# Side-chain replacements in a nanobody against a Sarcina DUF4176 protein

The site on this DUF4176 domain-containing protein, from an unclassified Sarcina, mixes nonpolar side chains, glycines with accessible backbone, and charged helical residues. A binder must cover the nonpolar surface while finding partners for the polar groups it takes out of water.

Target sequence: MGNRMRFHGLLPIGSVVRIGDVKKRLLIIGRVQRKAGEEDLHDYCSVPFPEGYLDGDHLIFHDHSDITYICRVGYINDAEMDLQRRLEAFLQEKKG

Starting nanobody: EVQLVESGGGLVQAGGSLRLSCVASGITLSFRALAWYRQPPGNERDWVATIFNEQIAYADSVKGRFTVSRDNAKNTLYLQMNSLEPEDTATYYCWDYGNKIWGQGTLVTVSS

Structure prediction before any mutation:
Amino acid sequence: MGNRMRFHGLLPIGSVVRIGDVKKRLLIIGRVQRKAGEEDLHDYCSVPFPEGYLDGDHLIFHDHSDITYICRVGYINDAEMDLQRRLEAFLQEKKG
Amino acid sequence: EVQLVESGGGLVQAGGSLRLSCVASGITLSFRALAWYRQPPGNERDWVATIFNEQIAYADSVKGRFTVSRDNAKNTLYLQMNSLEPEDTATYYCWDYGNKIWGQGTLVTVSS
């Protein structure tokens, strides 16, 4: 069984990306989030760039594997990386 | 097929220096978001540095001692490590955010 380093190496919030074949840019505003009414966790929660947050119906939930282009990497420091480690620990606790 | 291969690790005395390389094949490293991580023995992988074009960030524990750079002509990401301490002992990995791939790692051992 392969080691999934999914949450190590995630992009920070504030990153701007494209997913799939869509040219519209997305701004990452959250990591490891569940869309309301779904059980699956997603690596990212994003909003349209440059529009930003509009409302809950315009949130885009996607995974790191969906990213096809990186326009900008957000701000990274030890606090950001510490959060990524805590998110990974949270997910380990939810696995049975 | 995209692969990343780290090299340059080895045994070095505290206070010494090493330069790690991460050579890519199957993809051009220019204009890509790349990172160095390290895994100390018995611990989880820790972030070391990230580079994307002019954006460069370092973990506080390595600032001023480590420098990340990229040589586009050689398709290689570098990590220059100076003033090494025993706490820097780890397997060092490069990471490509866009292709979601890790290298196999190169071991650095710093003796006191």

All structures and binding changes here are computed predictions, not experimental observations. Numbering is sequential along each chain rather than by an antibody scheme. Every replacement is made in the binder, on the best design so far, called the template.

At the outset, binder Trp47, Thr50 and Ala57 surround target Ile76, while binder Phe52 covers target Ile70 to Val73. The binder's CDR3 loop lies against target Gly9 to Leu11 and His64.

## 1. Positions 31, 32 and 98

Once phenylalanine 31 to glycine, arginine 32 to asparagine and glycine 98 to leucine are in the sequence, predicted affinity is higher. Gly98 only grazes the target, whereas Leu98 rests against target Ile67 and hydrogen-bonds through its backbone to His64. CDR1 positions 31 and 32 make no persistent contact before or after. Added nonpolar burial is a plausible cause, though no replacement is isolated. This variant becomes the template.

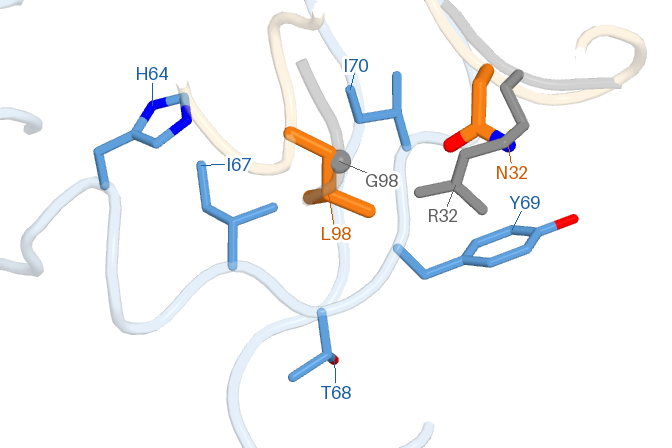
Glycine 98 to leucine and arginine 32 to asparagine, with target His64 and Ile67 to Ile70 (old side chains gray, new orange, target blue). These views use one predicted model apiece and draw its polar contacts as dashes; the description keeps to bonds found in a majority of the models.

## 2. Position 98

With leucine 98 to valine, the binder is predicted to hold the target less firmly. Valine touches target Ile70 but gives up Ile67 and the hydrogen bond to His64. Its shorter, β-branched side chain may seat the loop less well. Leucine stays.

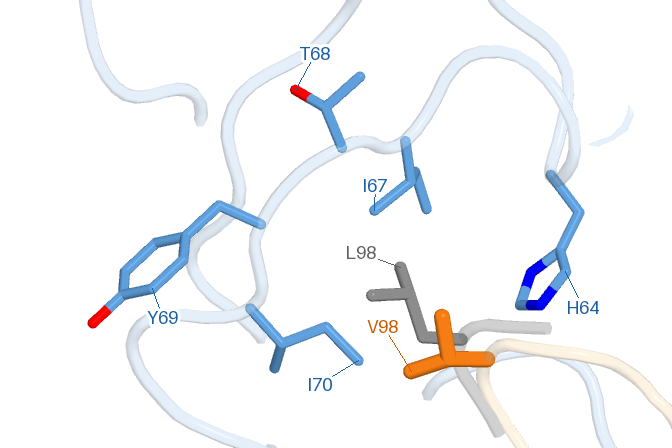
Leucine 98 to valine, with target His64, Ile67 and Ile70.

## 3. Positions 52 and 100

Modelled binding after phenylalanine 52 to asparagine and lysine 100 to glutamine is much weaker. In CDR2, the ring covering target Ile70 to Val73 gives way to hydrogen bonds with the backbone of Val73 and Gly74. Gln100 leaves target His8, bonds to His64 and touches Ile70, and the binder repositions. The new polar bonds probably cannot repay the lost nonpolar cover. Neither replacement is kept.

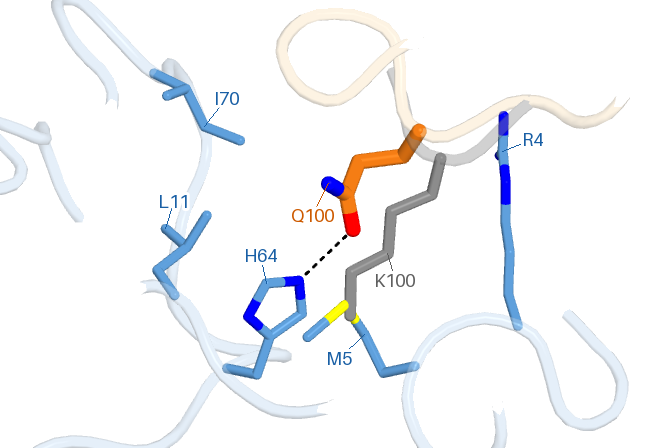
Lysine 100 to glutamine, with target Leu11, His64 and Ile70, the old binder superposed on the new pose.

## 4. Positions 50 and 59

Given threonine 50 to alanine and alanine 59 to valine, affinity is expected to decrease. Ala50 scarcely reaches target Ile76, which threonine contacts, and position 59 remains marginal to target Asp78. Binder Leu98 also loses its bond to target His64. Thinner cover of Ile76 may contribute. The template is unchanged.

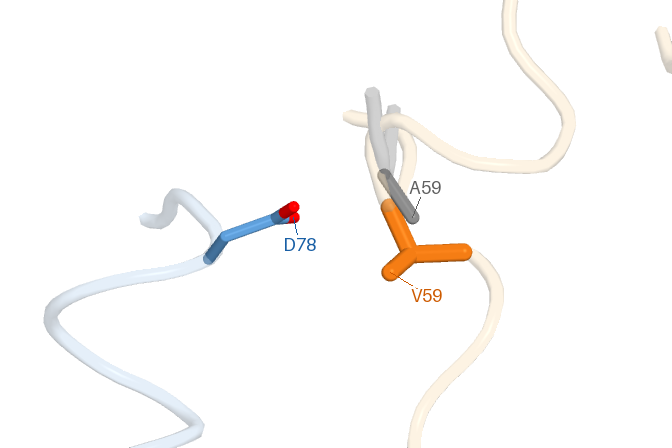
Alanine 59 to valine, with target Asp78.

## 5. Positions 33 and 95

Versus the template, the variant with alanine 33 to leucine and tryptophan 95 to phenylalanine is predicted to bind better. Leu33 reaches target Val73, which alanine only brushes. Phe95 meets target Phe7, His8 and Gly9, where tryptophan meets Gly9 alone. Binder Asp46 also gains a salt bridge to target Arg85. Either replacement could improve the fit, and both are carried forward.

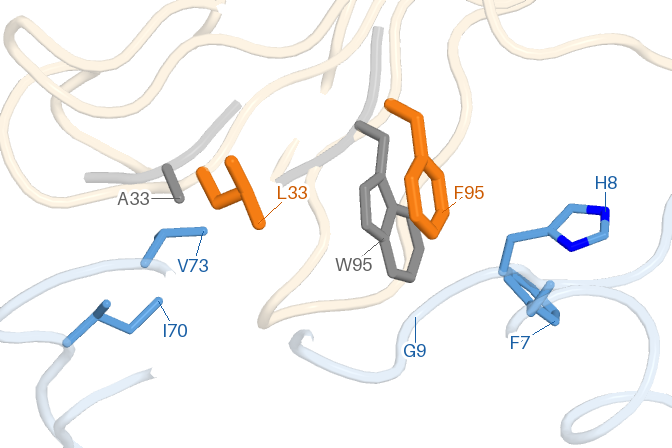
Tryptophan 95 to phenylalanine and alanine 33 to leucine, with target Phe7 to Gly9 and Val73.

## 6. Positions 57, 95 and 98

Once alanine 57 to asparagine, phenylalanine 95 to tryptophan and leucine 98 to asparagine are introduced, computed affinity is lower. Asn57 still touches target Ile76, but Trp95 retains only His8, and Asn98 abandons His64 and Ile67. Polar amides may be poor partners for these isoleucines, although the three effects cannot be separated. None is retained.

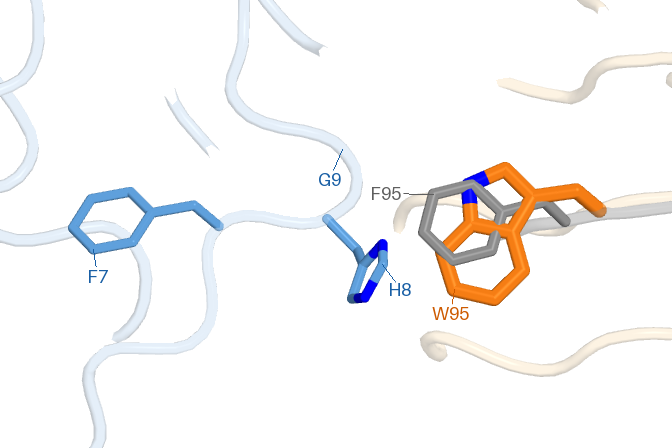
Phenylalanine 95 to tryptophan, with target Phe7, His8 and Gly9.

## 7. Positions 31 and 100

With glycine 31 to asparagine and lysine 100 to glycine, the modelled binder holds the target about as firmly. Position 31 stays peripheral, and Gly100 loses lysine's contact with target His64. That contact seems to contribute little in this pose. The template stands.

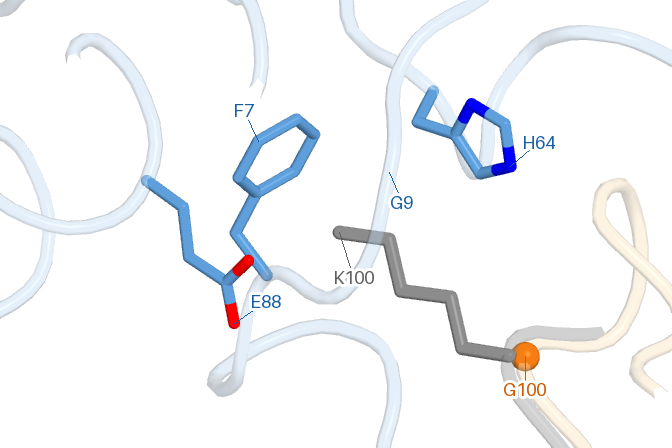
Lysine 100 to glycine, with target Phe7, Gly9, His64 and Glu88.

## 8. Positions 33 and 97

Predicted binding after leucine 33 to lysine and tyrosine 97 to leucine is far weaker. In the template, Leu33 meets target Val73, while Tyr97 covers Gly9 and Leu10 and bonds through its backbone to His64. The variant cannot be placed reliably, so its contacts are unknown. A charge beside valine or the missing ring could be responsible. Both replacements are discarded.

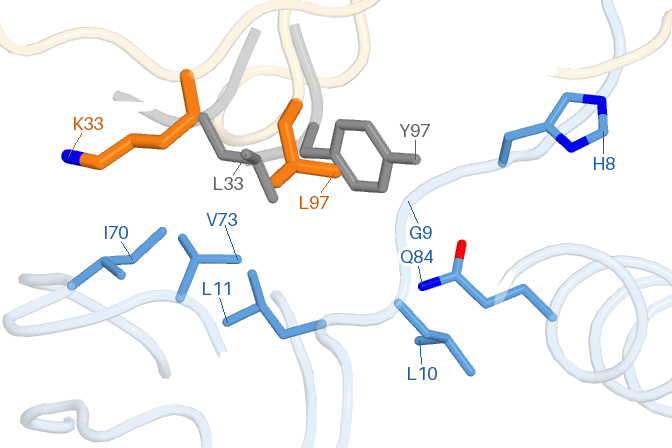
Tyrosine 97 to leucine and leucine 33 to lysine, with target Gly9, Leu10 and Val73.

## 9. Positions 31, 97 and 98

Given glycine 31 to phenylalanine, tyrosine 97 to tryptophan and leucine 98 to asparagine, predicted affinity falls. Phe31 finds no lasting partner. Trp97 lies against target Leu11 and Met81 instead of Gly9 and Leu10, and Asn98 only skims Ile70. Both CDR3 positions lose their bonds to target His64, suggesting a less well anchored loop. The template is retained.

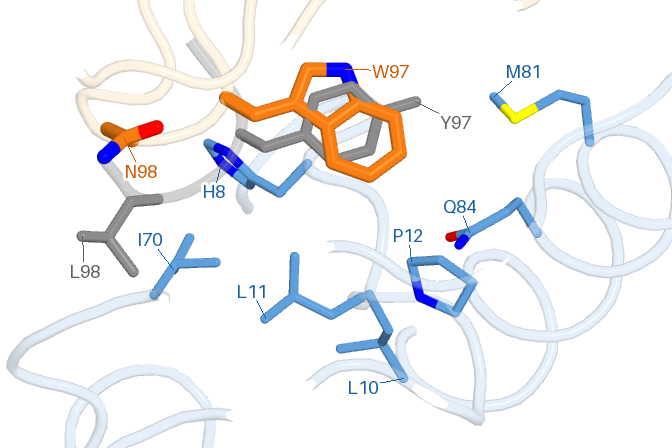
Tyrosine 97 to tryptophan and leucine 98 to asparagine, with target Leu10, Leu11, Ile70 and Met81.

## 10. Position 98

Versus the template, leucine 98 to asparagine alone binds worse in the model. Contacts with target His64 and Ile67 vanish, and binder Phe95 parts from target Gly9. Asparagine is near leucine in size, so nonpolar character appears to matter. This replacement may also account for some of the decline in variants 6 and 9. Leucine remains.

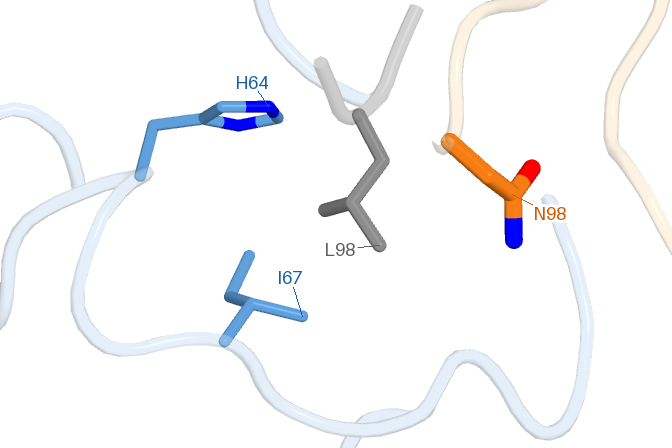
Leucine 98 to asparagine, with target His64 and Ile67.

## 11. Positions 30 and 95

Once serine 30 to arginine and phenylalanine 95 to tryptophan are in place, predicted affinity is essentially unchanged. Neither residue at position 30 engages the target steadily. Trp95 keeps target Phe7 but loses His8 and Gly9, while binder Leu33 gains target Leu11. The choice of ring at 95 therefore seems to matter little. Neither replacement is adopted.

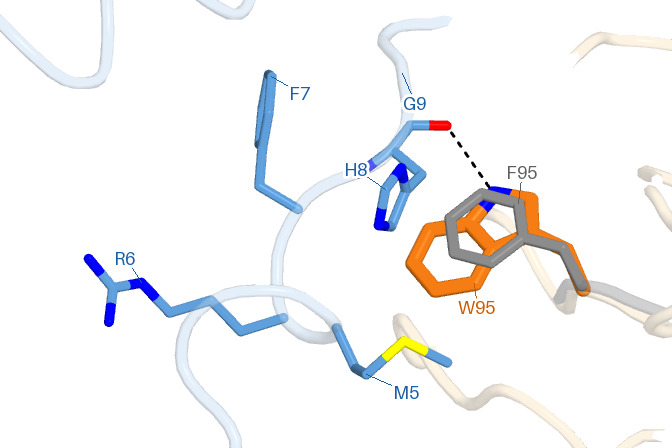
Phenylalanine 95 to tryptophan, with target Met5 to Gly9.

## 12. Position 57

With alanine 57 to methionine, the binder is expected to hold the target less firmly. Methionine keeps target Ile76 and adds Tyr75, but binder Trp47, Phe52 and Phe95 lose contact with target Asp78, Arg72 and Phe7, respectively. Extra bulk here may disturb the wider fit. Alanine stays.

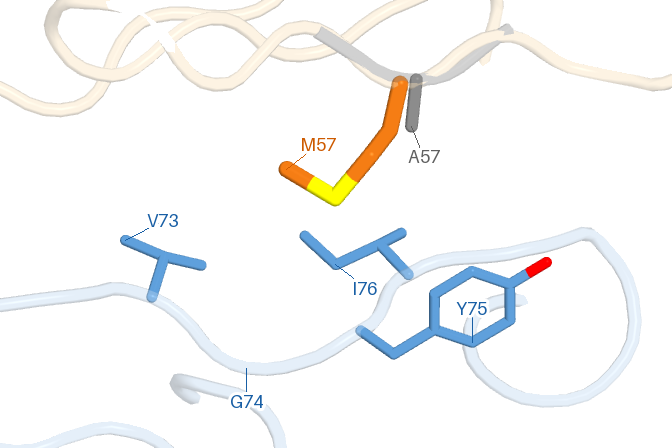
Alanine 57 to methionine, with target Val73 to Ile76.

## 13. Position 95

Computed binding after phenylalanine 95 to valine is stronger. Valine gives up the contacts with target Phe7 to Gly9, and the binder settles differently. Its Tyr97 now hydrogen-bonds to target Gln84 and Glu88, while its Leu98 covers target Gly9 to Leu11 and His64, bonding backbone to backbone with Gly9. Binder Leu33 leaves target Val73, and the salt bridge from binder Asp46 to target Arg85 disappears. Removing the ring probably frees CDR3 to adopt a better arrangement. This variant becomes the template.

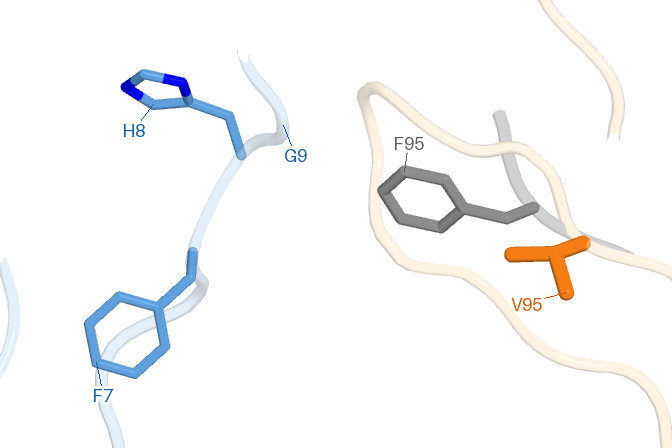
Phenylalanine 95 to valine, with target Phe7, His8 and Gly9.

## 14. Positions 50, 57 and 59

Given threonine 50 to methionine, alanine 57 to isoleucine and alanine 59 to histidine, affinity is predicted to drop. Positions 50 and 57 still meet target Ile76, and His59 gains a hydrogen bond to Asp78. However, binder Trp47 loses Ile76, and binder Asp60 loses its backbone bond to Asp78. The larger residues may crowd out their neighbors. None is kept.

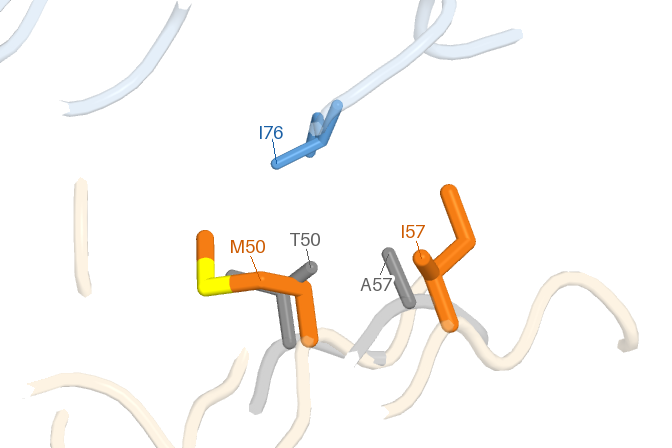
Alanine 57 to isoleucine and threonine 50 to methionine, with target Ile76.

## 15. Positions 50, 52 and 98

Versus the template, the variant with threonine 50 to leucine, phenylalanine 52 to methionine and leucine 98 to isoleucine is predicted to bind far worse. Leu50 adds target Met81, but Met52 loses Arg72, and Ile98 exchanges all of leucine's contacts for Ile70. The binder moves, and its Tyr97 loses the bond to target Glu88. All three new residues are nonpolar, so shape is the likely problem. The template is unchanged.

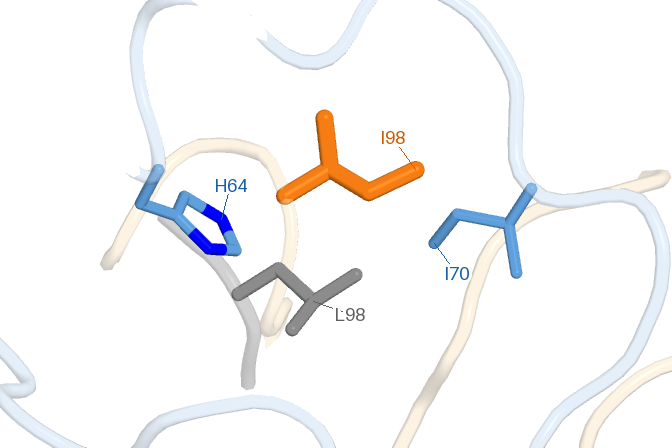
Leucine 98 to isoleucine, with target His64 and Ile70, the old binder superposed on the new pose.

## 16. Positions 52 and 98

Once phenylalanine 52 to tryptophan and leucine 98 to methionine are present, modelled affinity is lower. Trp52 keeps phenylalanine's partners and adds target Cys71. Met98 retains target His64 but trades Gly9 to Leu11 for Ile67 and Ile70. As the binder reorients, its Tyr97 loses target Met81 and the bond to Gln84. Disruption of CDR3 may outweigh the added cover. Neither replacement is kept.

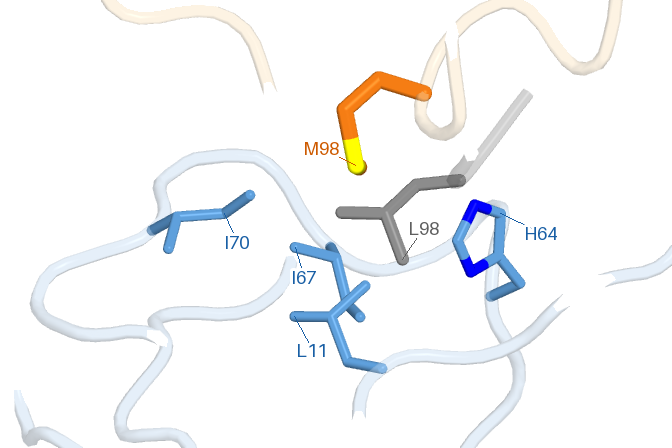
Leucine 98 to methionine, with target Leu11, His64, Ile67 and Ile70, the old binder superposed on the new pose.

## What the predictions favor

Variant 13 is the best overall, with Gly31, Asn32, Leu33, Val95 and Leu98. It is predicted to bind far better than the starting nanobody, through a confidently modelled interface.

Final sequence: EVQLVESGGGLVQAGGSLRLSCVASGITLSGNLLAWYRQPPGNERDWVATIFNEQIAYADSVKGRFTVSRDNAKNTLYLQMNSLEPEDTATYYCVDYLNKIWGQGTLVTVSS

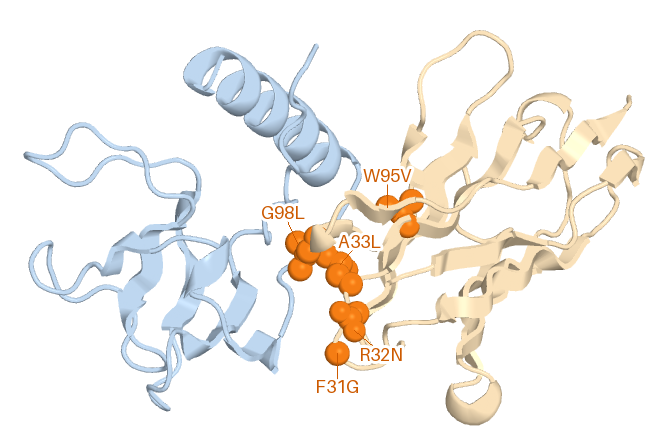
The final complex, with the target pale blue, the binder pale orange and side chains that differ from the start as orange spheres.

In CDR3, the predictions favor leucine at 98, covering target Gly9 to Leu11 and His64. Valine and asparagine each do worse there, as do the combinations containing isoleucine or methionine. Valine is preferred to a ring at 95, apparently letting binder Tyr97 lie on target Met81 and bond to Gln84 and Glu88. Binder Lys100 then forms a salt bridge with target Glu88, though its value in this pose is untested.

The other half of the interface rests on binder Phe52 and Gln55 at target Arg72 and Val73, and binder Trp47, Thr50 and Ala57 around target Ile76. The predictions favor keeping phenylalanine at 52 and compact residues at 50 and 57, although only position 57 is tested alone. They discourage polar replacements at the nonpolar contacts, and added bulk that gains a local contact while displacing neighboring ones.